A minibinder for the NlpE C-terminal OB domain-containing protein from Sutterella

The surface our binder covers is a patchwork of strands, loops and short stretches of helix, with aromatic and other hydrophobic side chains lying among acidic ones. It belongs to the NlpE C-terminal OB domain-containing protein from Sutterella, and the binder is a helical miniprotein of 65 residues. All the structures and outcomes here are computational predictions, untested by experiment.

The target sequence: MKNASRISIAALCAAAALGLAGCNSPSSGTAPEAAPVQVQAQDLTPMQKAAGVYAGELPCADCSGIRTTLYLRANGVYTRISEYVGRDTFEDGGQWTIDEKGVVTMTPAVKGGQPSLARVEEGAVRLLNADGDAVEGPMADLYVLKKDQ

The starting binder: QSPYELYLYMRRNPEGAIFARLLREDYGIGTSFLLSKEQRREFVERHRRRFSPRSYRLLRRYANQ

Co-folded model of the target and the binder:
């Protein structure tokens, strides 16, 4: 949001309640002329469009499933909660980005944590392996996290 | 059809619990299918003595695909 509407105008002049010496705070003409960009719902950035909560249950070799919840926040922070059903729950978090092909990269904040990849699909993300490849064959649909409302 | 065969094998094999635990300990994940090829090779060689010869051969084959 551009708050330049009155950011520096009237308030700055009050500081010169001294004699109104040239308080030319109306920002010299070199103030960033960042054109006011109105962001509407139809004009969301790719990150804003992908932000949300995604959930699914991943295959587990020694339990009935891994209930996974992924929070992608519009400010570039993610949290992932992985519940091994009937066992421990693990949490990790860090920063995420999305590229022009819709590939999300999740970079954990913990030192030595391994990045995770996913591809945005309609109403979901599909987990990718660390090479950027999707799981193929009969298990492919088990690696999709659906977007919650 | 290696990813599905590995999954079925591990679910029916007592070593599946060891496999899942080591994945969590080493990478914080529950499935080897999210590892890169390099990570798969490293994992298999790091833990080769934790698996029977048959399980090791299947894991090696999968890691090299």
């Amino acid at each position: 949001m551009k708050n330049a509407s009155r950011i520096s105008i009237a308030a700055l002049c009050a500081a010169a309640a001294l004699g109104l010496a040239g308080c030319n705070s109306p920002s010299s003409g070199t103030a960033p002329e960042a054109a006011p960009v109105q962001v509407q719902a139809q004009d969301l950035t790719p990150m804003q469009k992908a932000a949300g909560v995604y959930a699914g249950e991943l295959p587990c070799a020694d339990c009935s499933g891994i209930r996974t919840t992924l929070y992608l926040r519009a400010n570039g922070v993610y949290t992932r909660i992985s519940e091994y059903v009937g066992r421990d729950t693990f949490e990790d978090g860090g920063q995420w980005t999305i590229d022009e092909k819709g590939v999300v990269t999740m970079t954990p904040a913990v030192k030595g944590g391994q990045p995770s990849l996913a591809r945005v699909e309609e109403g979901a993300v599909r987990l990718l392996n660390a090479d950027g490849d999707a799981v193929e064959g009969p298990m492919a649909d088990l690696y999709v996290l659906k977007k919650d409302q | 059809q290696s990813p599905y065969e590995l999954y079925l094998y591990m679910r029916r094999n007592p070593e599946g619990a060891i496999f899942a635990r080591l994945l969590r300990e080493d990478y914080g994940i529950g499935t080897s299918f999210l590892l890169s090829k390099e990570q798969r090779r490293e994992f298999v060689e790091r833990h080769r003595r934790r698996f029977s010869p048959r399980s090791y051969r299947l894991l090696r084959r999968y890691a090299n695909q």

The binder meets the target with its first two helices, the loop that follows them, and the start of its third helix. In each round, we compare one edit with the parent sequence, the best design up to that point.

Round 1. Ser36His, in the binder's loop, is expected to reduce affinity. The serine rests against target Ala130, and with histidine the binder can no longer be placed reliably. The ring may be too bulky for so close an approach.

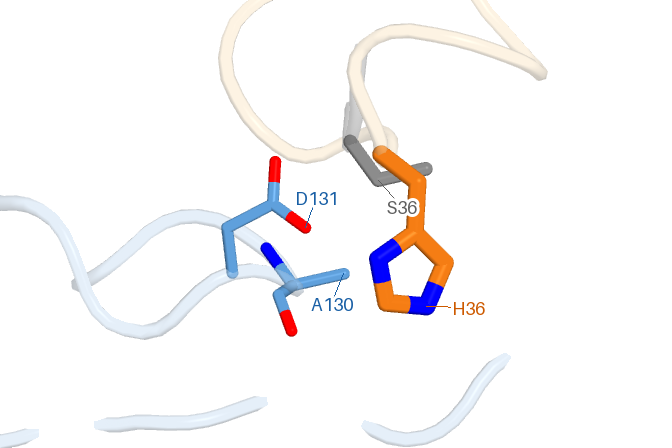
Ser36His beside target Ala130 and Asp131, with the old side chain in gray, the new one in orange and target residues in blue. Each close-up shows one of several predicted models, with close polar atoms joined by dashes; the discussion ignores those that don't recur across predictions.

Round 2. With Ala17Pro, in the second helix, computed binding stays about the same. Alanine only grazes target Asp62, while proline sits against it. That closer contact brings no evident benefit, and we keep alanine.

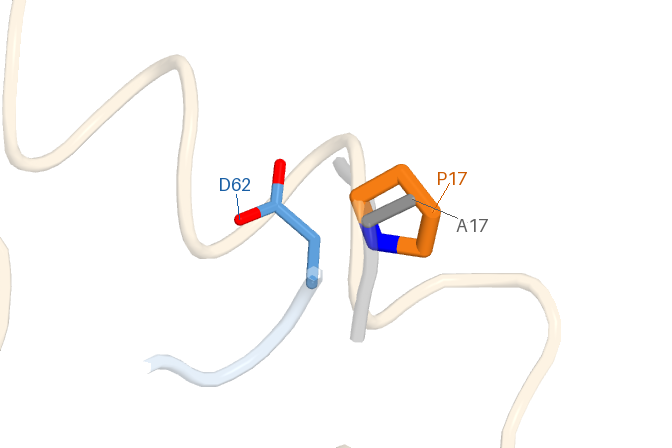
Ala17Pro with target Asp62.

Round 3. Computed binding goes down with Arg40Leu, in the third helix. Arginine brushes target Asn129, whereas leucine finds no lasting partner. Binder Ile29 gains contact with target Phe90, Glu91 and Asp92, but hydrogen bonds disappear between binder Thr31 and target Tyr143, and between the binder's Lys37 backbone and target Asp131. The cost may therefore come from a shift in the neighboring loop.

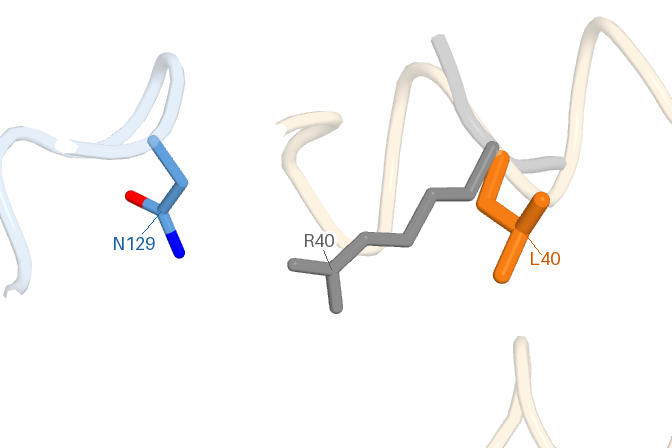
Ala-free view aside, Arg40Leu is shown with target Asn129.

Round 4. Ala17Met leaves predicted affinity essentially unchanged. Like proline, methionine turns a glancing contact with target Asp62 into a fuller one. An acidic side chain presumably offers little reward for extra hydrophobic surface, and alanine stays.

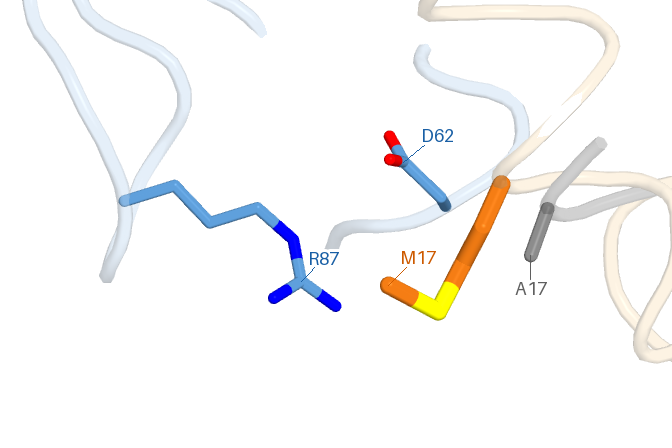
Ala17Met with target Asp62 and Arg87.

Round 5. Arg11Val, in the first helix, is expected to reduce affinity. Arginine hydrogen-bonds to the backbone of target Cys60 and Cys63. Valine, short and nonpolar, cannot do this and merely skims target Ala61. Binder Leu34 also loses contact with target Tyr143.

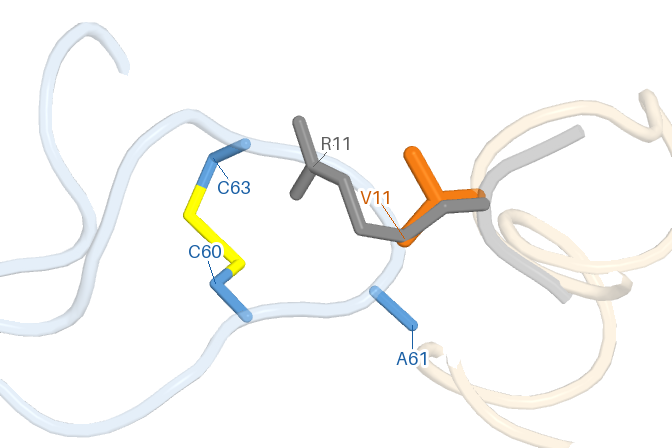
Arg11Val with target Cys60, Ala61 and Cys63.

Round 6. With Ser32Gln, in the loop, computed binding goes up. Serine has no consistent partner, but the longer glutamine reaches the backbone of target Ala61 and hydrogen-bonds to it. Nearby, binder Ile29 meets target Phe90, binder Phe33 trades target Met139 for Pro59, and binder Thr31 lets go of target Tyr143. The new hydrogen bond plausibly outweighs the losses, and Gln32 enters the parent sequence.

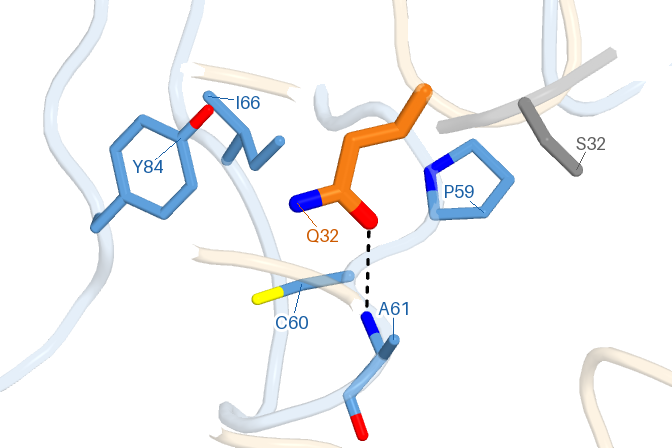
Ser32Gln with target Pro59, Cys60, Ala61, Ile66 and Tyr84.

Round 7. Ala20Gly, in the second helix, makes little difference to computed binding. Alanine lies against target Asp62, while glycine only brushes it and Ala61. Binder Arg24 gains a salt bridge to target Asp62 but nears the like-charged target Arg87, and binder Phe33 leaves target Pro59. These changes may cancel, and we retain alanine.

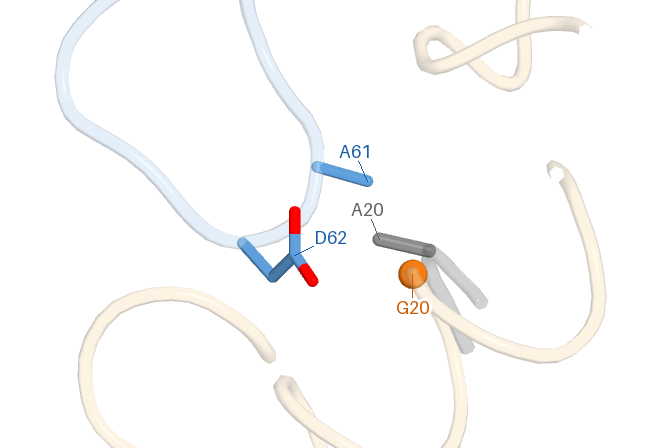
Ala20Gly with target Ala61 and Asp62.

Round 8. Ala20Lys is expected to reduce affinity sharply. Lysine keeps the contact with target Asp62, adds a salt bridge to it and reaches target Tyr84, but its charge also comes close to target Arg87. Repulsion or crowding could be responsible, since both alanine and glycine are tolerated. A new salt bridge has to be judged together with its surroundings.

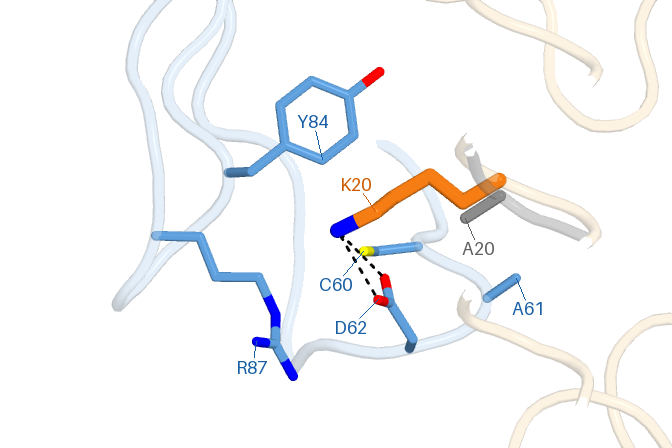
Ala20Lys with target Cys60, Ala61, Asp62, Tyr84 and Arg87.

Round 9. For Arg11Tyr, computed binding goes down a long way. Tyrosine leans on target Cys63 but loses arginine's hydrogen bonds to the target backbone. New contacts from binder Tyr7 to target Cys60, and from binder Phe33 to target Tyr143, do not compensate. Taken with valine, this suggests that the site prefers a long, flexible hydrogen-bond donor.

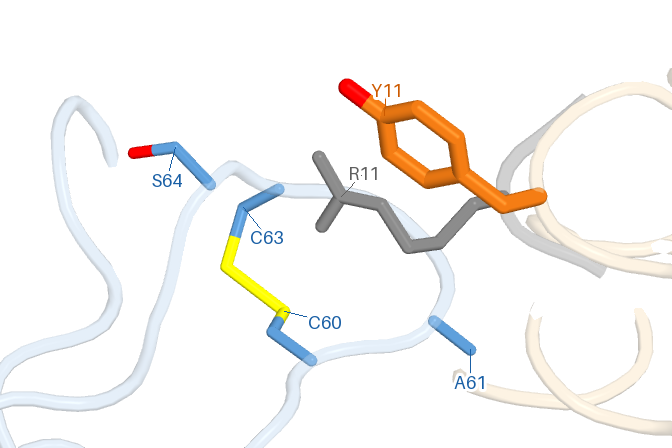
Arg11Tyr with target Cys60, Ala61, Cys63 and Ser64.

Round 10. Leu58Val, in the binder's fourth helix, is expected to enhance affinity. Neither side chain has a persistent contact with the target, although binder Phe33 regains target Met139. The effect may pass through the binder's own packing, but the contacts do not settle this. Val58 joins the parent sequence.

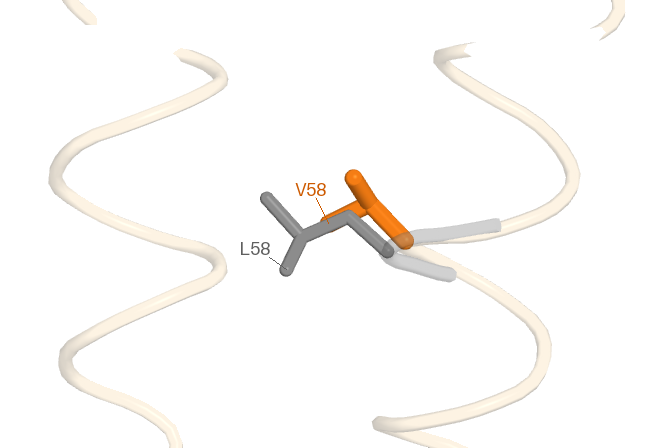
Leu58Val in the binder, with no target residue near enough to draw.

Round 11. Gln32Phe brings a large drop in computed binding. In the parent sequence, Gln32 hydrogen-bonds to the backbone of target Ala61 and, through its own backbone, to target Tyr143. Phenylalanine keeps neither bond. Binder Tyr7 gains target Cys60, but binder Tyr4, Tyr27 and Phe33 lose target Pro138, Gln114 and Pro59, respectively, as though the ring unsettles the wider interface.

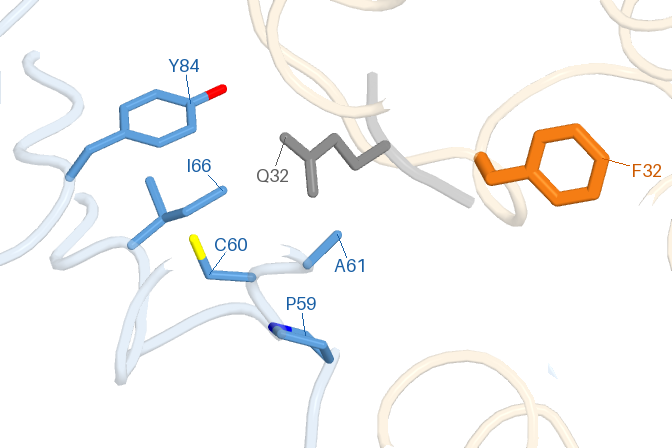
Gln32Phe with target Pro59, Cys60, Ala61, Ile66 and Tyr84.

Round 12. Leu35Phe, in the loop, is expected to reduce affinity greatly. Both residues make only slight contact with target Asn129 and Ala130, and binder Gln32 actually gains target Ile66. The contacts do not explain this result, though the ring might fit poorly within the binder.

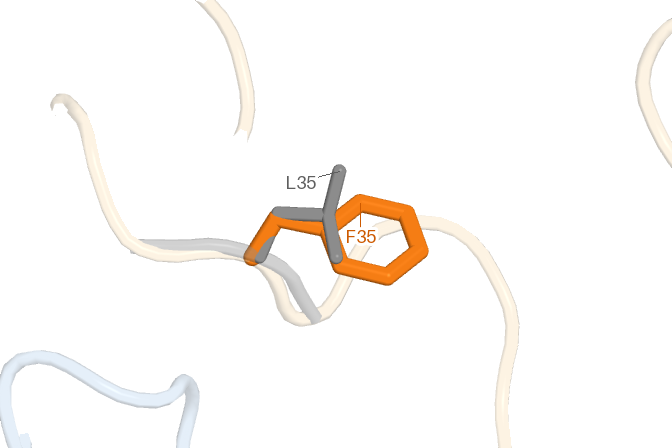
Leu35Phe, with no target residue within drawing range.

Round 13. Computed binding falls steeply with Gln39Leu, in the third helix. Glutamine lightly touches target Gln114 and Ala130, and with leucine the position of the binder becomes uncertain. Gln39 hydrogen-bonds to target Gln114 in the starting design, so a polar side chain may suit this spot.

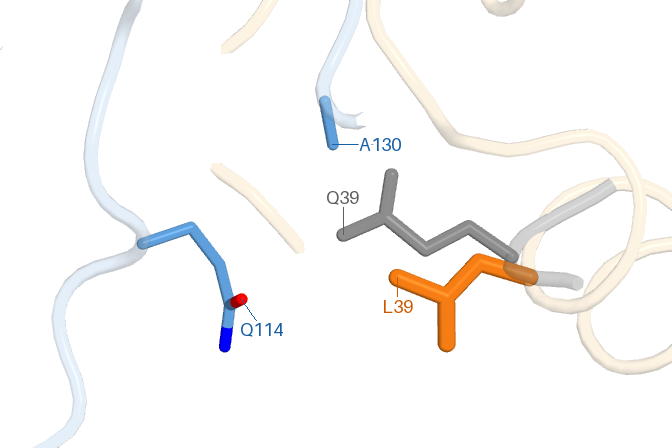
Gln39Leu with target Gln114 and Ala130.

Round 14. With Tyr7Ser, in the first helix, predicted affinity is much lower. The tyrosine lies against target Pro59 and Met139, while serine just grazes target Cys60 and Ala61. Binder Tyr4 also leaves target Pro138, and the binder's Gln32 backbone loses its bond to target Tyr143. Binder Arg11 and Phe33 pick up target Asp62 and Tyr143, respectively, but this apparently cannot replace a broad ring covering a hydrophobic patch.

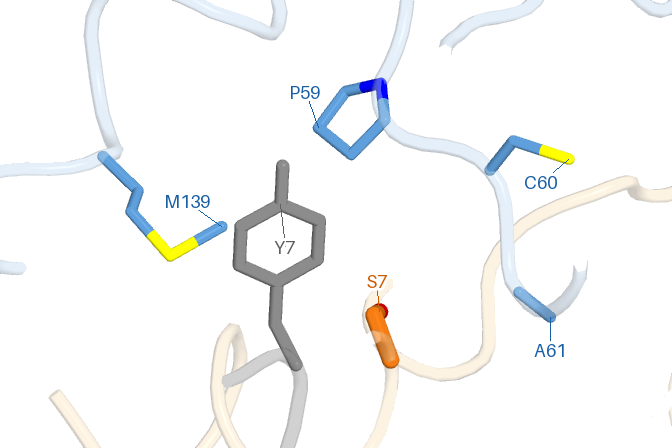
Tyr7Ser with target Pro59, Cys60, Ala61 and Met139.

Round 15. Gln32Thr is expected to reduce affinity. The hydrogen bonds to target Ala61 and Tyr143 vanish, and threonine holds no contact of its own. Like the original serine, it is polar but probably too short. Together with phenylalanine, this points to a need for both reach and a polar tip.

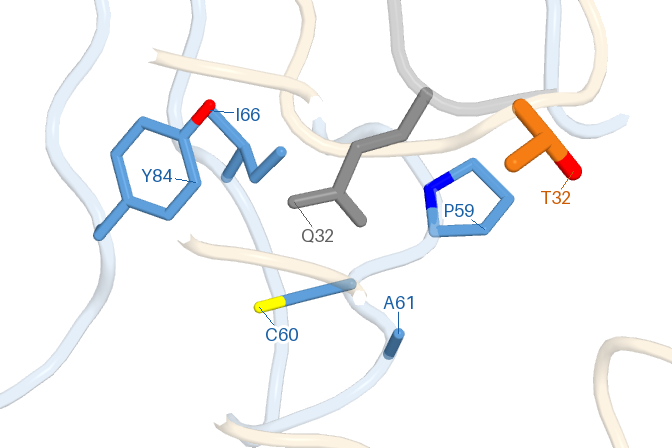
Gln32Thr with target Pro59, Cys60, Ala61, Ile66 and Tyr84.

Round 16. Under Ser36Glu, computed binding goes down markedly. Serine now nestles against target Ala130 and Asp131, and glutamate leaves us without a dependable model of the complex. Size could explain both this result and that of histidine, with repulsion from target Asp131 perhaps adding to the cost here.

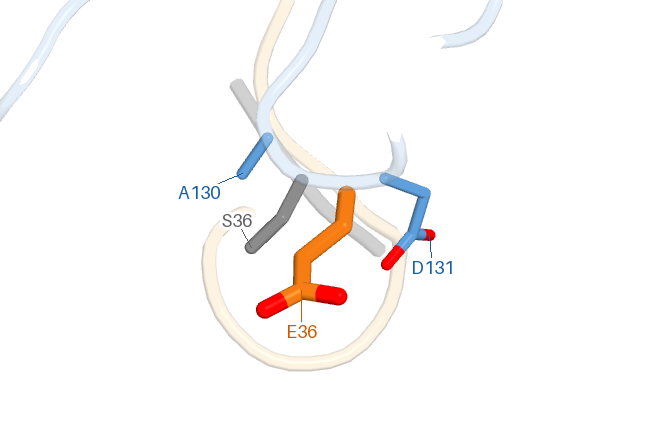
Ser36Glu with target Ala130 and Asp131.

Round 17. For Ile29Pro, in the loop, computed binding goes up. Isoleucine touches target Phe90 and Asp92, and proline keeps only Phe90. However, the binder's Gly30 backbone gains a hydrogen bond to target Tyr84, and binder Gln32 settles against target Cys60 and Ile66. Proline restricts the backbone and may hold the loop in a shape that suits its neighbors. We carry Pro29 into the parent sequence.

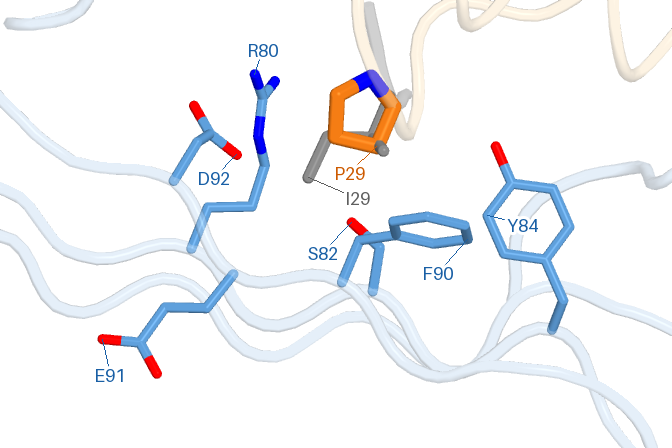
Ile29Pro with target Arg80, Ser82, Tyr84, Phe90, Glu91 and Asp92.

Round 18. Leu35Gly is expected to reduce affinity. The faint contacts with target Asn129 and Ala130 persist, but others rearrange. Binder Tyr4 moves from target Pro138 to Leu142, binder Tyr7 moves from target Met139 to Ala61, and target Cys60 exchanges binder Gln32 for Arg11. Since both a larger and a smaller residue fare worse, leucine may be supporting the loop's shape.

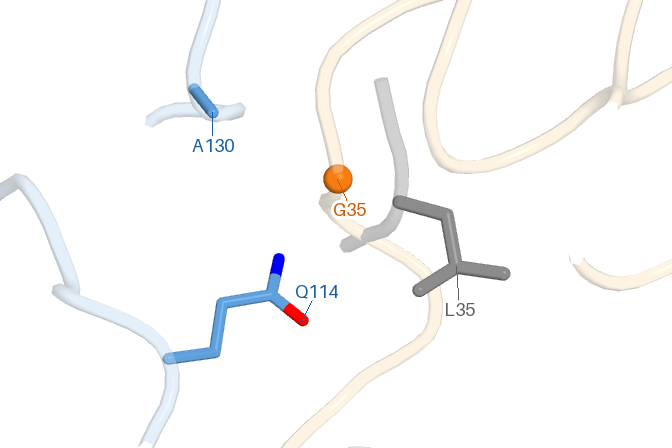
Leu35Gly with target Gln114 and Ala130.

Round 19. Pro3Leu, in the first helix, leaves computed binding roughly level. Leucine keeps proline's contact with target Met139 and adds Val135. Binder Gln32 gains packing against target Ala61, while the binder's Gly30 backbone loses its bond to target Tyr84. This looks like an even trade, and proline stays.

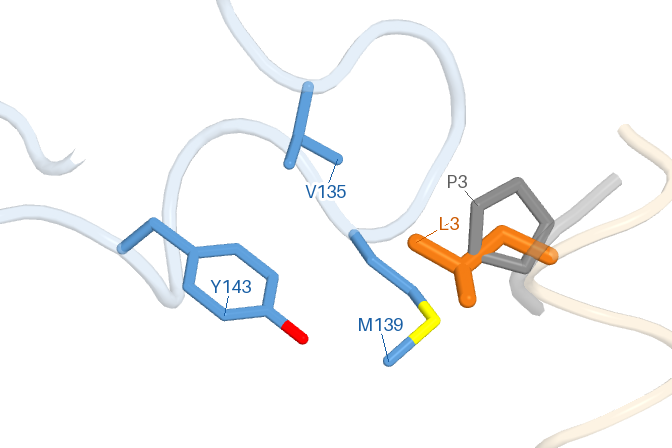
Pro3Leu with target Val135, Met139 and Tyr143.

The best design overall is Ile29Pro/Ser32Gln/Leu58Val. Its predicted affinity is far better than that of the starting binder, and its interface is modelled with confidence.

The final sequence: QSPYELYLYMRRNPEGAIFARLLREDYGPGTQFLLSKEQRREFVERHRRRFSPRSYRVLRRYANQ

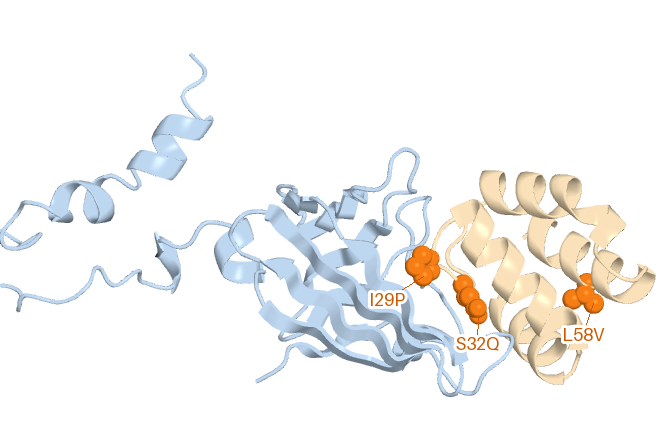
The whole final complex, with the target in pale blue, the binder in pale orange and the side chains that differ from the start as orange spheres.

So what does this target want? In the first helix, the predictions favor a broad ring at binder position 7, covering target Pro59 and Met139, and a long hydrogen-bond donor, arginine, at position 11, facing the backbone around target Cys63. Binder Tyr4 and Arg24, never edited, lie against target Pro138 and Met139, and target Tyr84 and Phe90, respectively.

In the binder's loop, the predictions favor proline at 29 beside target Phe90, and glutamine at 32 reaching the backbone of target Ala61. Binder Phe33 and Leu34, also unedited, supply hydrophobic contact, while the backbones of binder Gly30, Leu34 and Lys37 hydrogen-bond to target Tyr84, Ala130 and Asp131. Binder Leu35, Gln39, Arg40 and Val58 are preferred over the alternatives tried, despite little or no direct contact.

The predictions argue against lysine at binder position 20, near target Arg87, against larger or acidic side chains at 36, and against short or aromatic ones at 11 and 32. Extra hydrophobic contact at binder positions 3 and 17 is tolerated, but brings no computed gain.